Substitutions in a nanobody against a PadR family regulator

A leucine on a helix, flanked by aromatic and acidic side chains, marks the site where this nanobody meets its target, a PadR family transcriptional regulator from Cyanophyceae.

Target sequence: MAQKRKDKPQTEKPVRLSAIDEDILTVLLGREFYGLEILDELNQGRPITLSFGSLYPALNRLEKKGLISWRWGDEVDDSGGARRKYYKVTGLGANTLSGVQQYRSMLAQRSGQGQLAWRLL

Starting nanobody: QVQLQESGGGLVQAGGSLRLSCAASGYSLSAAIVGWYRQAPGKEREFVAAIGLRGFTKYADSVKGRFTISRDNAKNTVYLQMNSLKPEDTAVYYCAALYEDGDRPLLYWGQGTQVTVSS

Structure prediction before any mutation:
Amino acid sequence: MAQKRKDKPQTEKPVRLSAIDEDILTVLLGREFYGLEILDELNQGRPITLSFGSLYPALNRLEKKGLISWRWGDEVDDSGGARRKYYKVTGLGANTLSGVQQYRSMLAQRSGQGQLAWRLL
Amino acid sequence: QVQLQESGGGLVQAGGSLRLSCAASGYSLSAAIVGWYRQAPGKEREFVAAIGLRGFTKYADSVKGRFTISRDNAKNTVYLQMNSLKPEDTAVYYCAALYEDGDRPLLYWGQGTQVTVSS
């Protein structure tokens, strides 16, 4: 159903992805993780670990942009009452990430070494 | 509420070994990212080692190759094996467990255990 504000088209700005945004979308491709799982995955191999203070603003931003969504998971026994938000990438999120990755592949191809990487993608 | 209790500290000569334990009650450590931190007198608390939800480990450069973090979920305990100890390792060692409830981080600290390495 059309919104009341149909006469105000959205500013045509490409969706900007920070490095942490790209990492979050990548981790969530084809998977659902709750926040601590995302944090744990991102911190594998990082020289400096991310905190919740860095992660959750990025998750909130990505959700507001429609690039990820979330659902409540079932409450877990012996969880101390923990109930978890499980995140997944949306179609828009996947398409946005794919566009960024394709651009990076094109840049690598121009450098003379990206030809193989482009074919493998 | 989670309560964390460290043990295994003490006095040891340089070159010796100690194993620290961090036992949890109230909630399973299998759901936590667990870390060891230490604080020497007059210094800020510093990172030593961490073990993730799926067993990935990370170490401070100063302890790599000498310390090993491990997890025993059956005993609800995380260990820090400390080998080749140096006087510079003298500190109070704390374990910390990071959980999540909803989108809220829940960080718990133990009371600490003293490690003293004499020359």

Every structure and binding outcome here is predicted, not measured. Numbering runs sequentially along each chain, without an antibody scheme. Substituted residues always belong to the binder, and the residues they touch belong to the target.

The starting nanobody is the first running best. Change: Y27L and L53Y. Y27 touches target S79 and G80, while L53 lies against L36, E37 and D40. Predicted hold on the target: far looser. No reliable pose emerges, so neither substitution can be singled out.

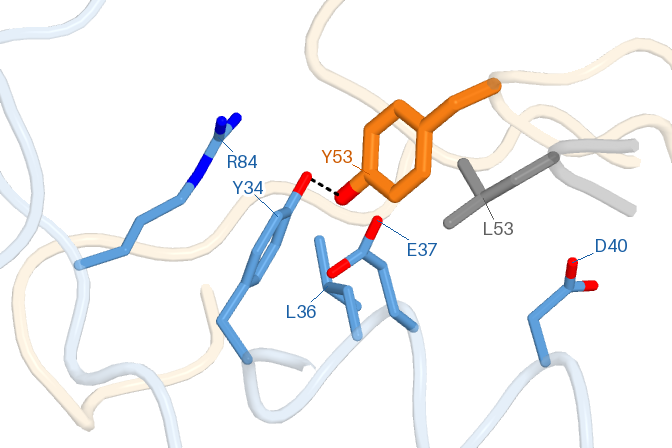
L53Y near target L36, E37 and D40, with the old side chain gray, the new one orange and the target blue. Here and below, any dashes link polar atoms that lie close in one sampled model; the discussion ignores those that don't recur across predictions.

Under Y27F, I33P and Y99D, where Y27 meets S79 and G80, I33 covers L36 and D40, and Y99 grazes L36, predicted affinity drops sharply. The complex is unresolved. Proline may distort CDR1, but its effect is not isolated.

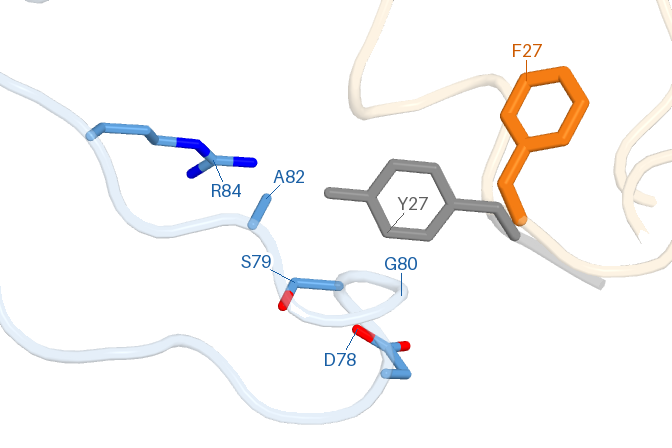
Y27F, laid onto the earlier pose, near target S79 and G80.

The binder is changed by P105F, at a CDR3 proline resting on target F52. What follows for predicted binding is severe impairment. With no dependable pose, one inference is that the loop needs proline's rigidity or small size.

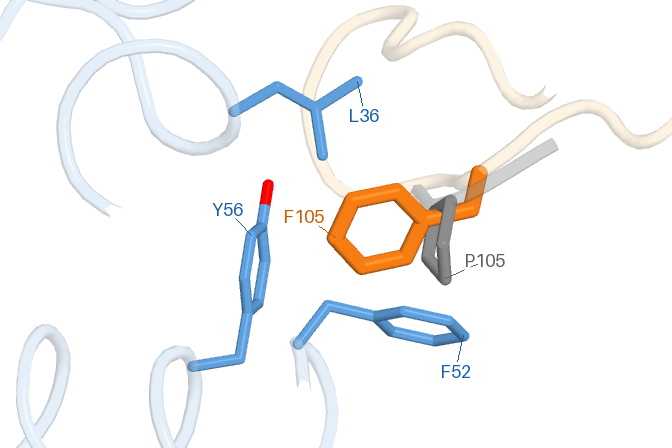
P105F near target L36, F52 and Y56.

Y27 contacts S79 and G80, L98 contacts L36 and F52, and G102 shares a backbone hydrogen bond with R83. Given Y27N, L98M and G102W, the binder is expected to bind about the same. W102 keeps that bond and reaches W72, while M98 loses F52 and N27 only skims the target. Gains and losses may cancel.

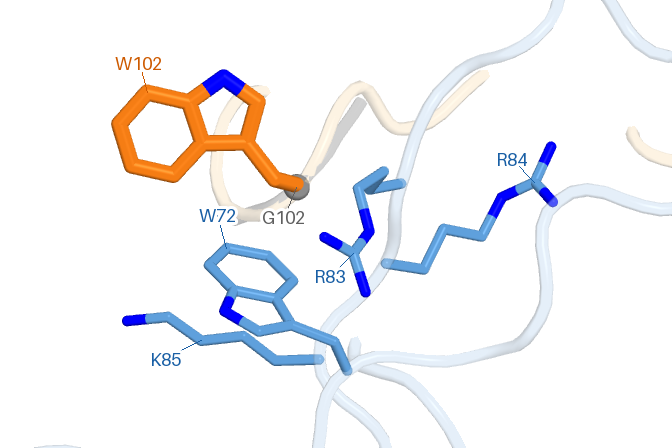
G102W near target W72 and R83.

The next mutant carries G52R, F56M and E100R. G52 grazes D40, F56 leans on Q44, and E100 hydrogen-bonds to target Y56 and the backbone of G35 and L36. Next to the running best, it is predicted to bind far worse, and it finds no settled pose. A carboxylate suits the free backbone amides at a helix start, so E100R is a plausible but unproven cause.

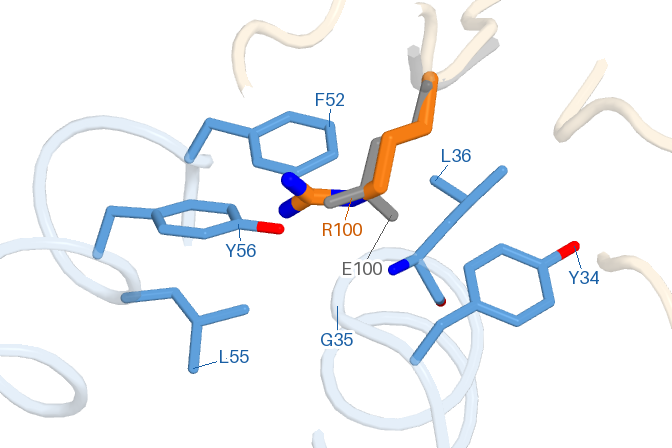
E100R, laid onto the earlier pose, near target G35, L36 and Y56.

Change: R54E, at an arginine salt-bridged to target E41. Modelled hold: far looser. No pose is trustworthy, probably because an attraction becomes a repulsion beside target D40 and E41.

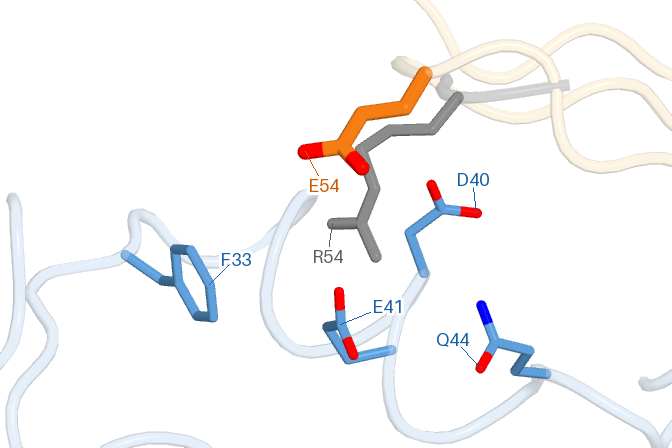
R54E near target D40 and E41.

L53 sits against the helix bearing L36, E100 bonds to that helix's start, and D103 forms a salt bridge with K85. Under L53K, E100Q and D103L, computed affinity falls steeply. The binder's placement is uncertain, perhaps because a hydrophobic contact and acidic groups go together.

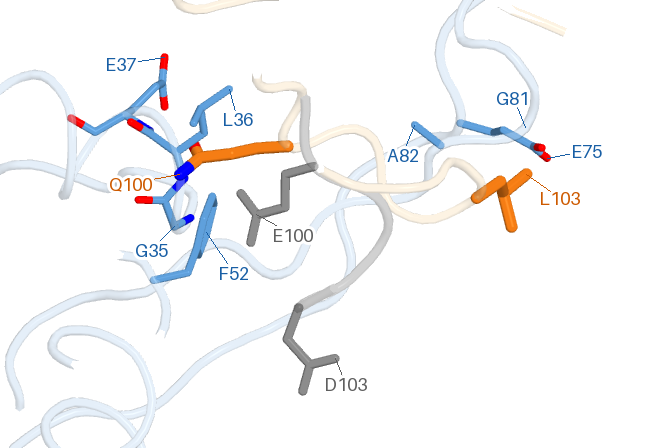
E100Q and D103L, laid onto the earlier pose, near target G35, L36 and F52.

The binder is changed by L53S and D103W, at the leucine on L36, E37 and D40 and the aspartate paired with K85. A large predicted impairment follows, without a credible pose. Serine may be too small, or tryptophan too bulky.

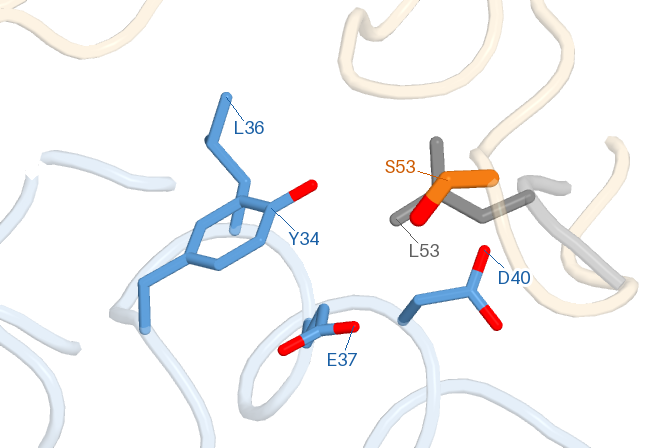
L53S near target L36, E37 and D40.

A32 has no steady partner, I33 covers L36 and D40, and K58 touches T49. If given A32G, I33A and K58N, the binder is expected to bind much worse. No clear complex forms, and lost hydrophobic surface at position 33 is one possible reason.

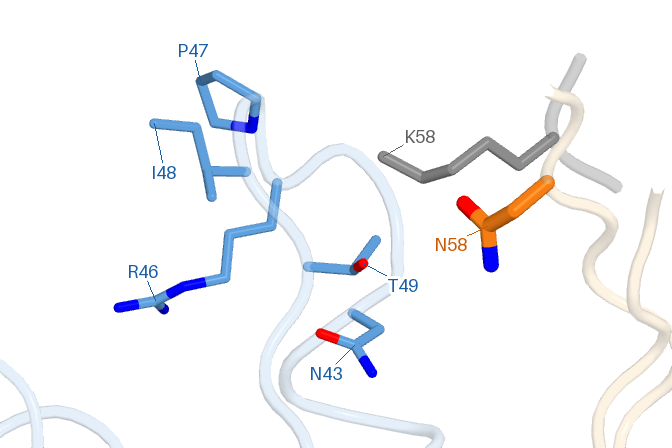
K58N near target N43 and T49.

K58H alone replaces the lysine lying on T49. Next to the running best, this mutant is predicted to bind better. H58 rests against N43 instead, suggesting that a compact ring suits this helix end. K58H is carried forward.

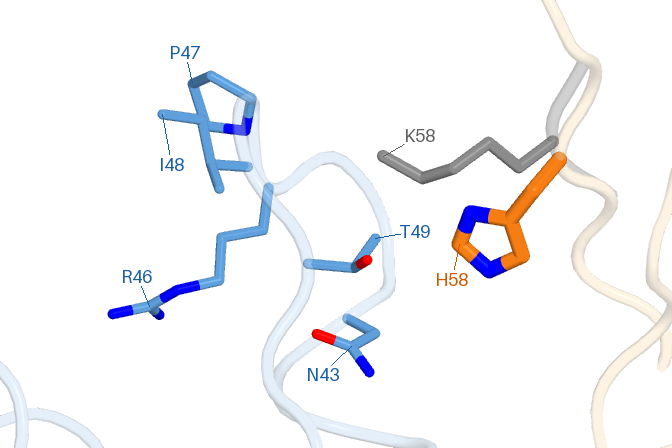
K58H near target N43 and T49.

Change: F56Y and T57P, where F56 leans on Q44 and T57 has no steady partner. Predicted hold: tighter. The new tyrosine keeps Q44 and adds a hydrogen bond to the G45 backbone, while P57 stays off the target. The hydroxyl, a stiffer CDR2 or both may help. Both substitutions join the running best.

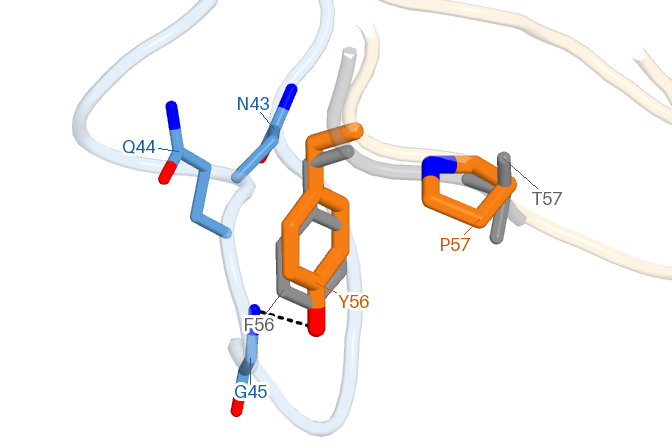
F56Y and T57P near target Q44 and G45.

V34 makes no lasting contact, D101 touches A82, and D103 meets target Y56 and pairs with K85. Under V34Y, D101G and D103N, predicted affinity goes down. Y34 of the binder finds no partner, G101 only brushes A82, and N103 touches K85 without the salt bridge. New contacts elsewhere in CDR3 apparently fail to compensate.

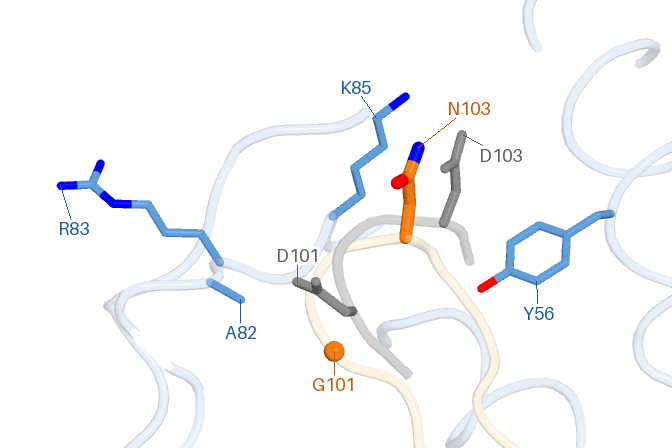
D103N and D101G near target Y56, A82 and K85.

The binder is changed by S28K, at a serine grazing D78, and D103E, at the partner of K85. What follows for predicted binding is little net effect. K28 lies against D78 and E103 keeps the salt bridge, so the longer acid seems tolerated. Binder R54 loses a bridge it makes to D40 in the running best, possibly offsetting any gain. Neither substitution is kept.

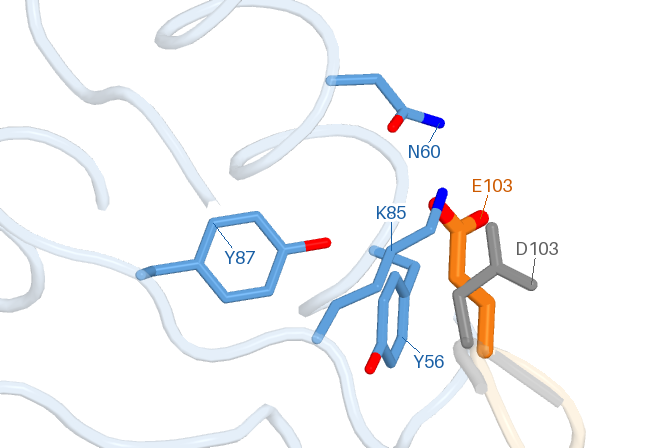
D103E near target Y56, K85 and Y87.

If given V34Y and D101G, at the noncontacting valine and the aspartate on A82, the binder is expected to bind worse. The tyrosine again has no partner, G101 skims the target loop, and binder G102 loses its backbone bond to R83. This pair therefore costs something even with D103 intact, though either member could be responsible.

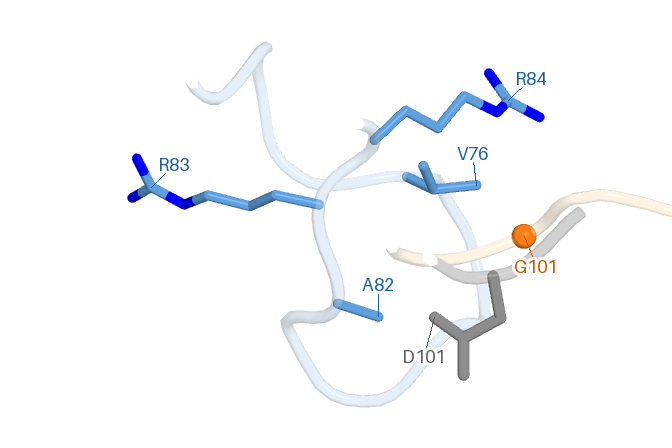
D101G near target A82, R83 and R84.

Another mutant pairs A32G, off the interface, with D103N, at the K85 salt bridge. Next to the running best, its modelled binding is worse. G32 brushes L36, and N103 trades K85 for a hydrogen bond to Y87. That trade or a more flexible CDR1 could be the cost.

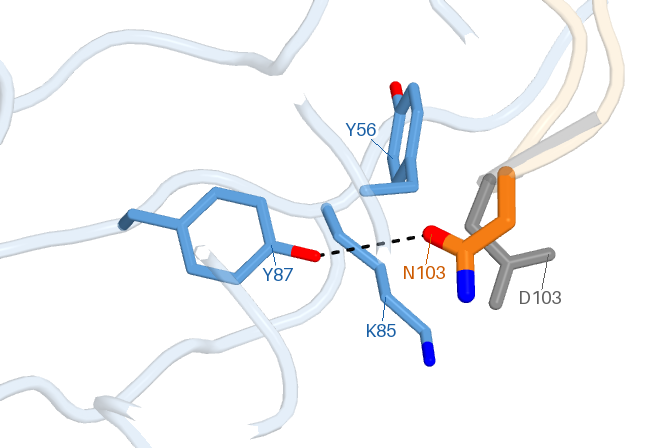
D103N near target Y56, K85 and Y87.

Change: Y27E, Y56Q and P105F. Y27 touches S79, binder Y56 engages Q44 and G45, and P105 rests on F52. Predicted hold: looser. The pose shifts, with E27 out of contact, Q56 bonded to D40, and F105 spread over a patch including L36, L39, F52 and L55. Binder H58 loses N43, so fitting the ring may come at the expense of other contacts.

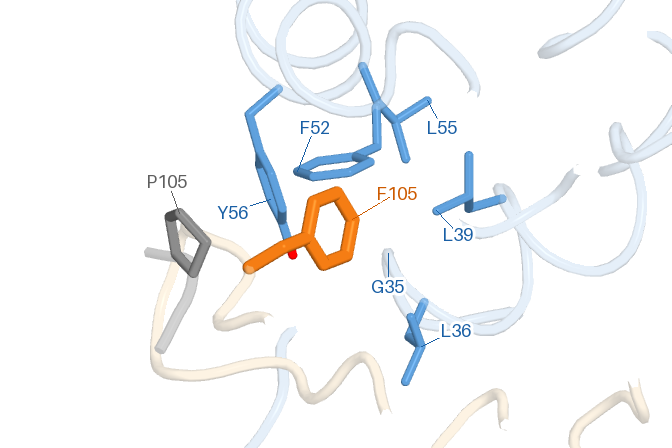
P105F near target L36, L39, F52 and L55.

D101 touches A82, D103 meets target Y56 and K85, and L107 has no steady partner. Under D101G, D103N and L107E, predicted affinity goes up, and all three are carried forward. G101 only skims the target, while N103 keeps both neighbours and bonds to Y87. Binder L98 gains F52, P105 gains target Y56, and the E100 backbone bonds to R84. Those gains also appear in the weaker mutant with V34Y, D101G and D103N, and E107 makes no steady contact, so the contacts do not fully explain the improvement.

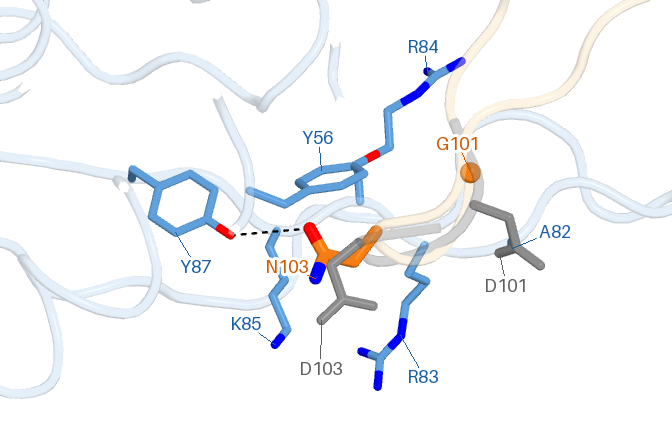
D103N and D101G near target Y56, A82, K85 and Y87.

The binder is changed by R54N and E100V, at the salt bridge to E41 and the hydrogen bonds to target G35, L36 and Y56. Severe predicted impairment follows, with no reliable pose. The likely reason is that asparagine lacks the charge and valine's side chain cannot hydrogen-bond, though their shares are unknown.

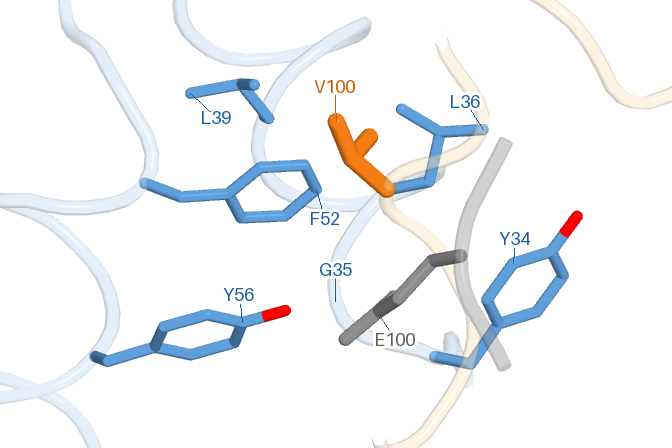
E100V, laid onto the earlier pose, near target G35, L36 and Y56.

A31 grazes target Y34, L36 and R84, I33 covers L36 and D40, and binder Y56 engages Q44 and G45. Given A31V, I33F and Y56H, the binder is expected to bind far worse. The pose moves: V31 meets S79, F33 lands on F52, and H56 keeps Q44 but loses G45. Extra bulk in CDR1 may push the binder out of register.

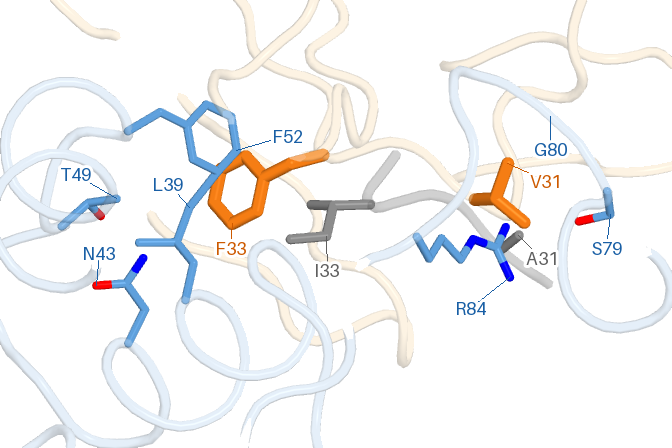
I33F and A31V near target F52 and S79.

The overall best carries F56Y, T57P, K58H, D101G, D103N and L107E. It has a confidently modelled interface and is predicted to bind far better than the starting nanobody.

Final sequence: QVQLQESGGGLVQAGGSLRLSCAASGYSLSAAIVGWYRQAPGKEREFVAAIGLRGYPHYADSVKGRFTISRDNAKNTVYLQMNSLKPEDTAVYYCAALYEGGNRPLEYWGQGTQVTVSS

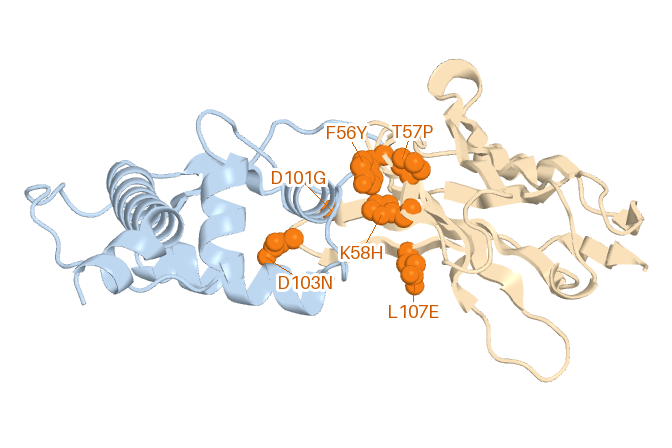
The final complex, with the target pale blue, the binder pale orange and side chains that differ from the start as orange spheres.

Along the target helix from L36 to N43, the predictions favor medium aliphatic side chains at binder positions 33 and 53, arginine at 54 facing E41, and histidine at 58 against N43. Just beyond, they favor tyrosine at 56, introduced with proline at 57, reaching Q44 and G45. In CDR3 they favor glutamate at 100 for the helix start, with leucine at 98 and proline at 105 over target F52. Position 103 takes an acid near K85, or asparagine when accompanied by G101 and E107.

The clearest things to avoid are an acid at binder position 54 and phenylalanine at 105, each tested alone. Every mutant that replaces I33, L53 or E100, or includes V34Y, also has weaker predicted binding, though that evidence comes only from combined substitutions.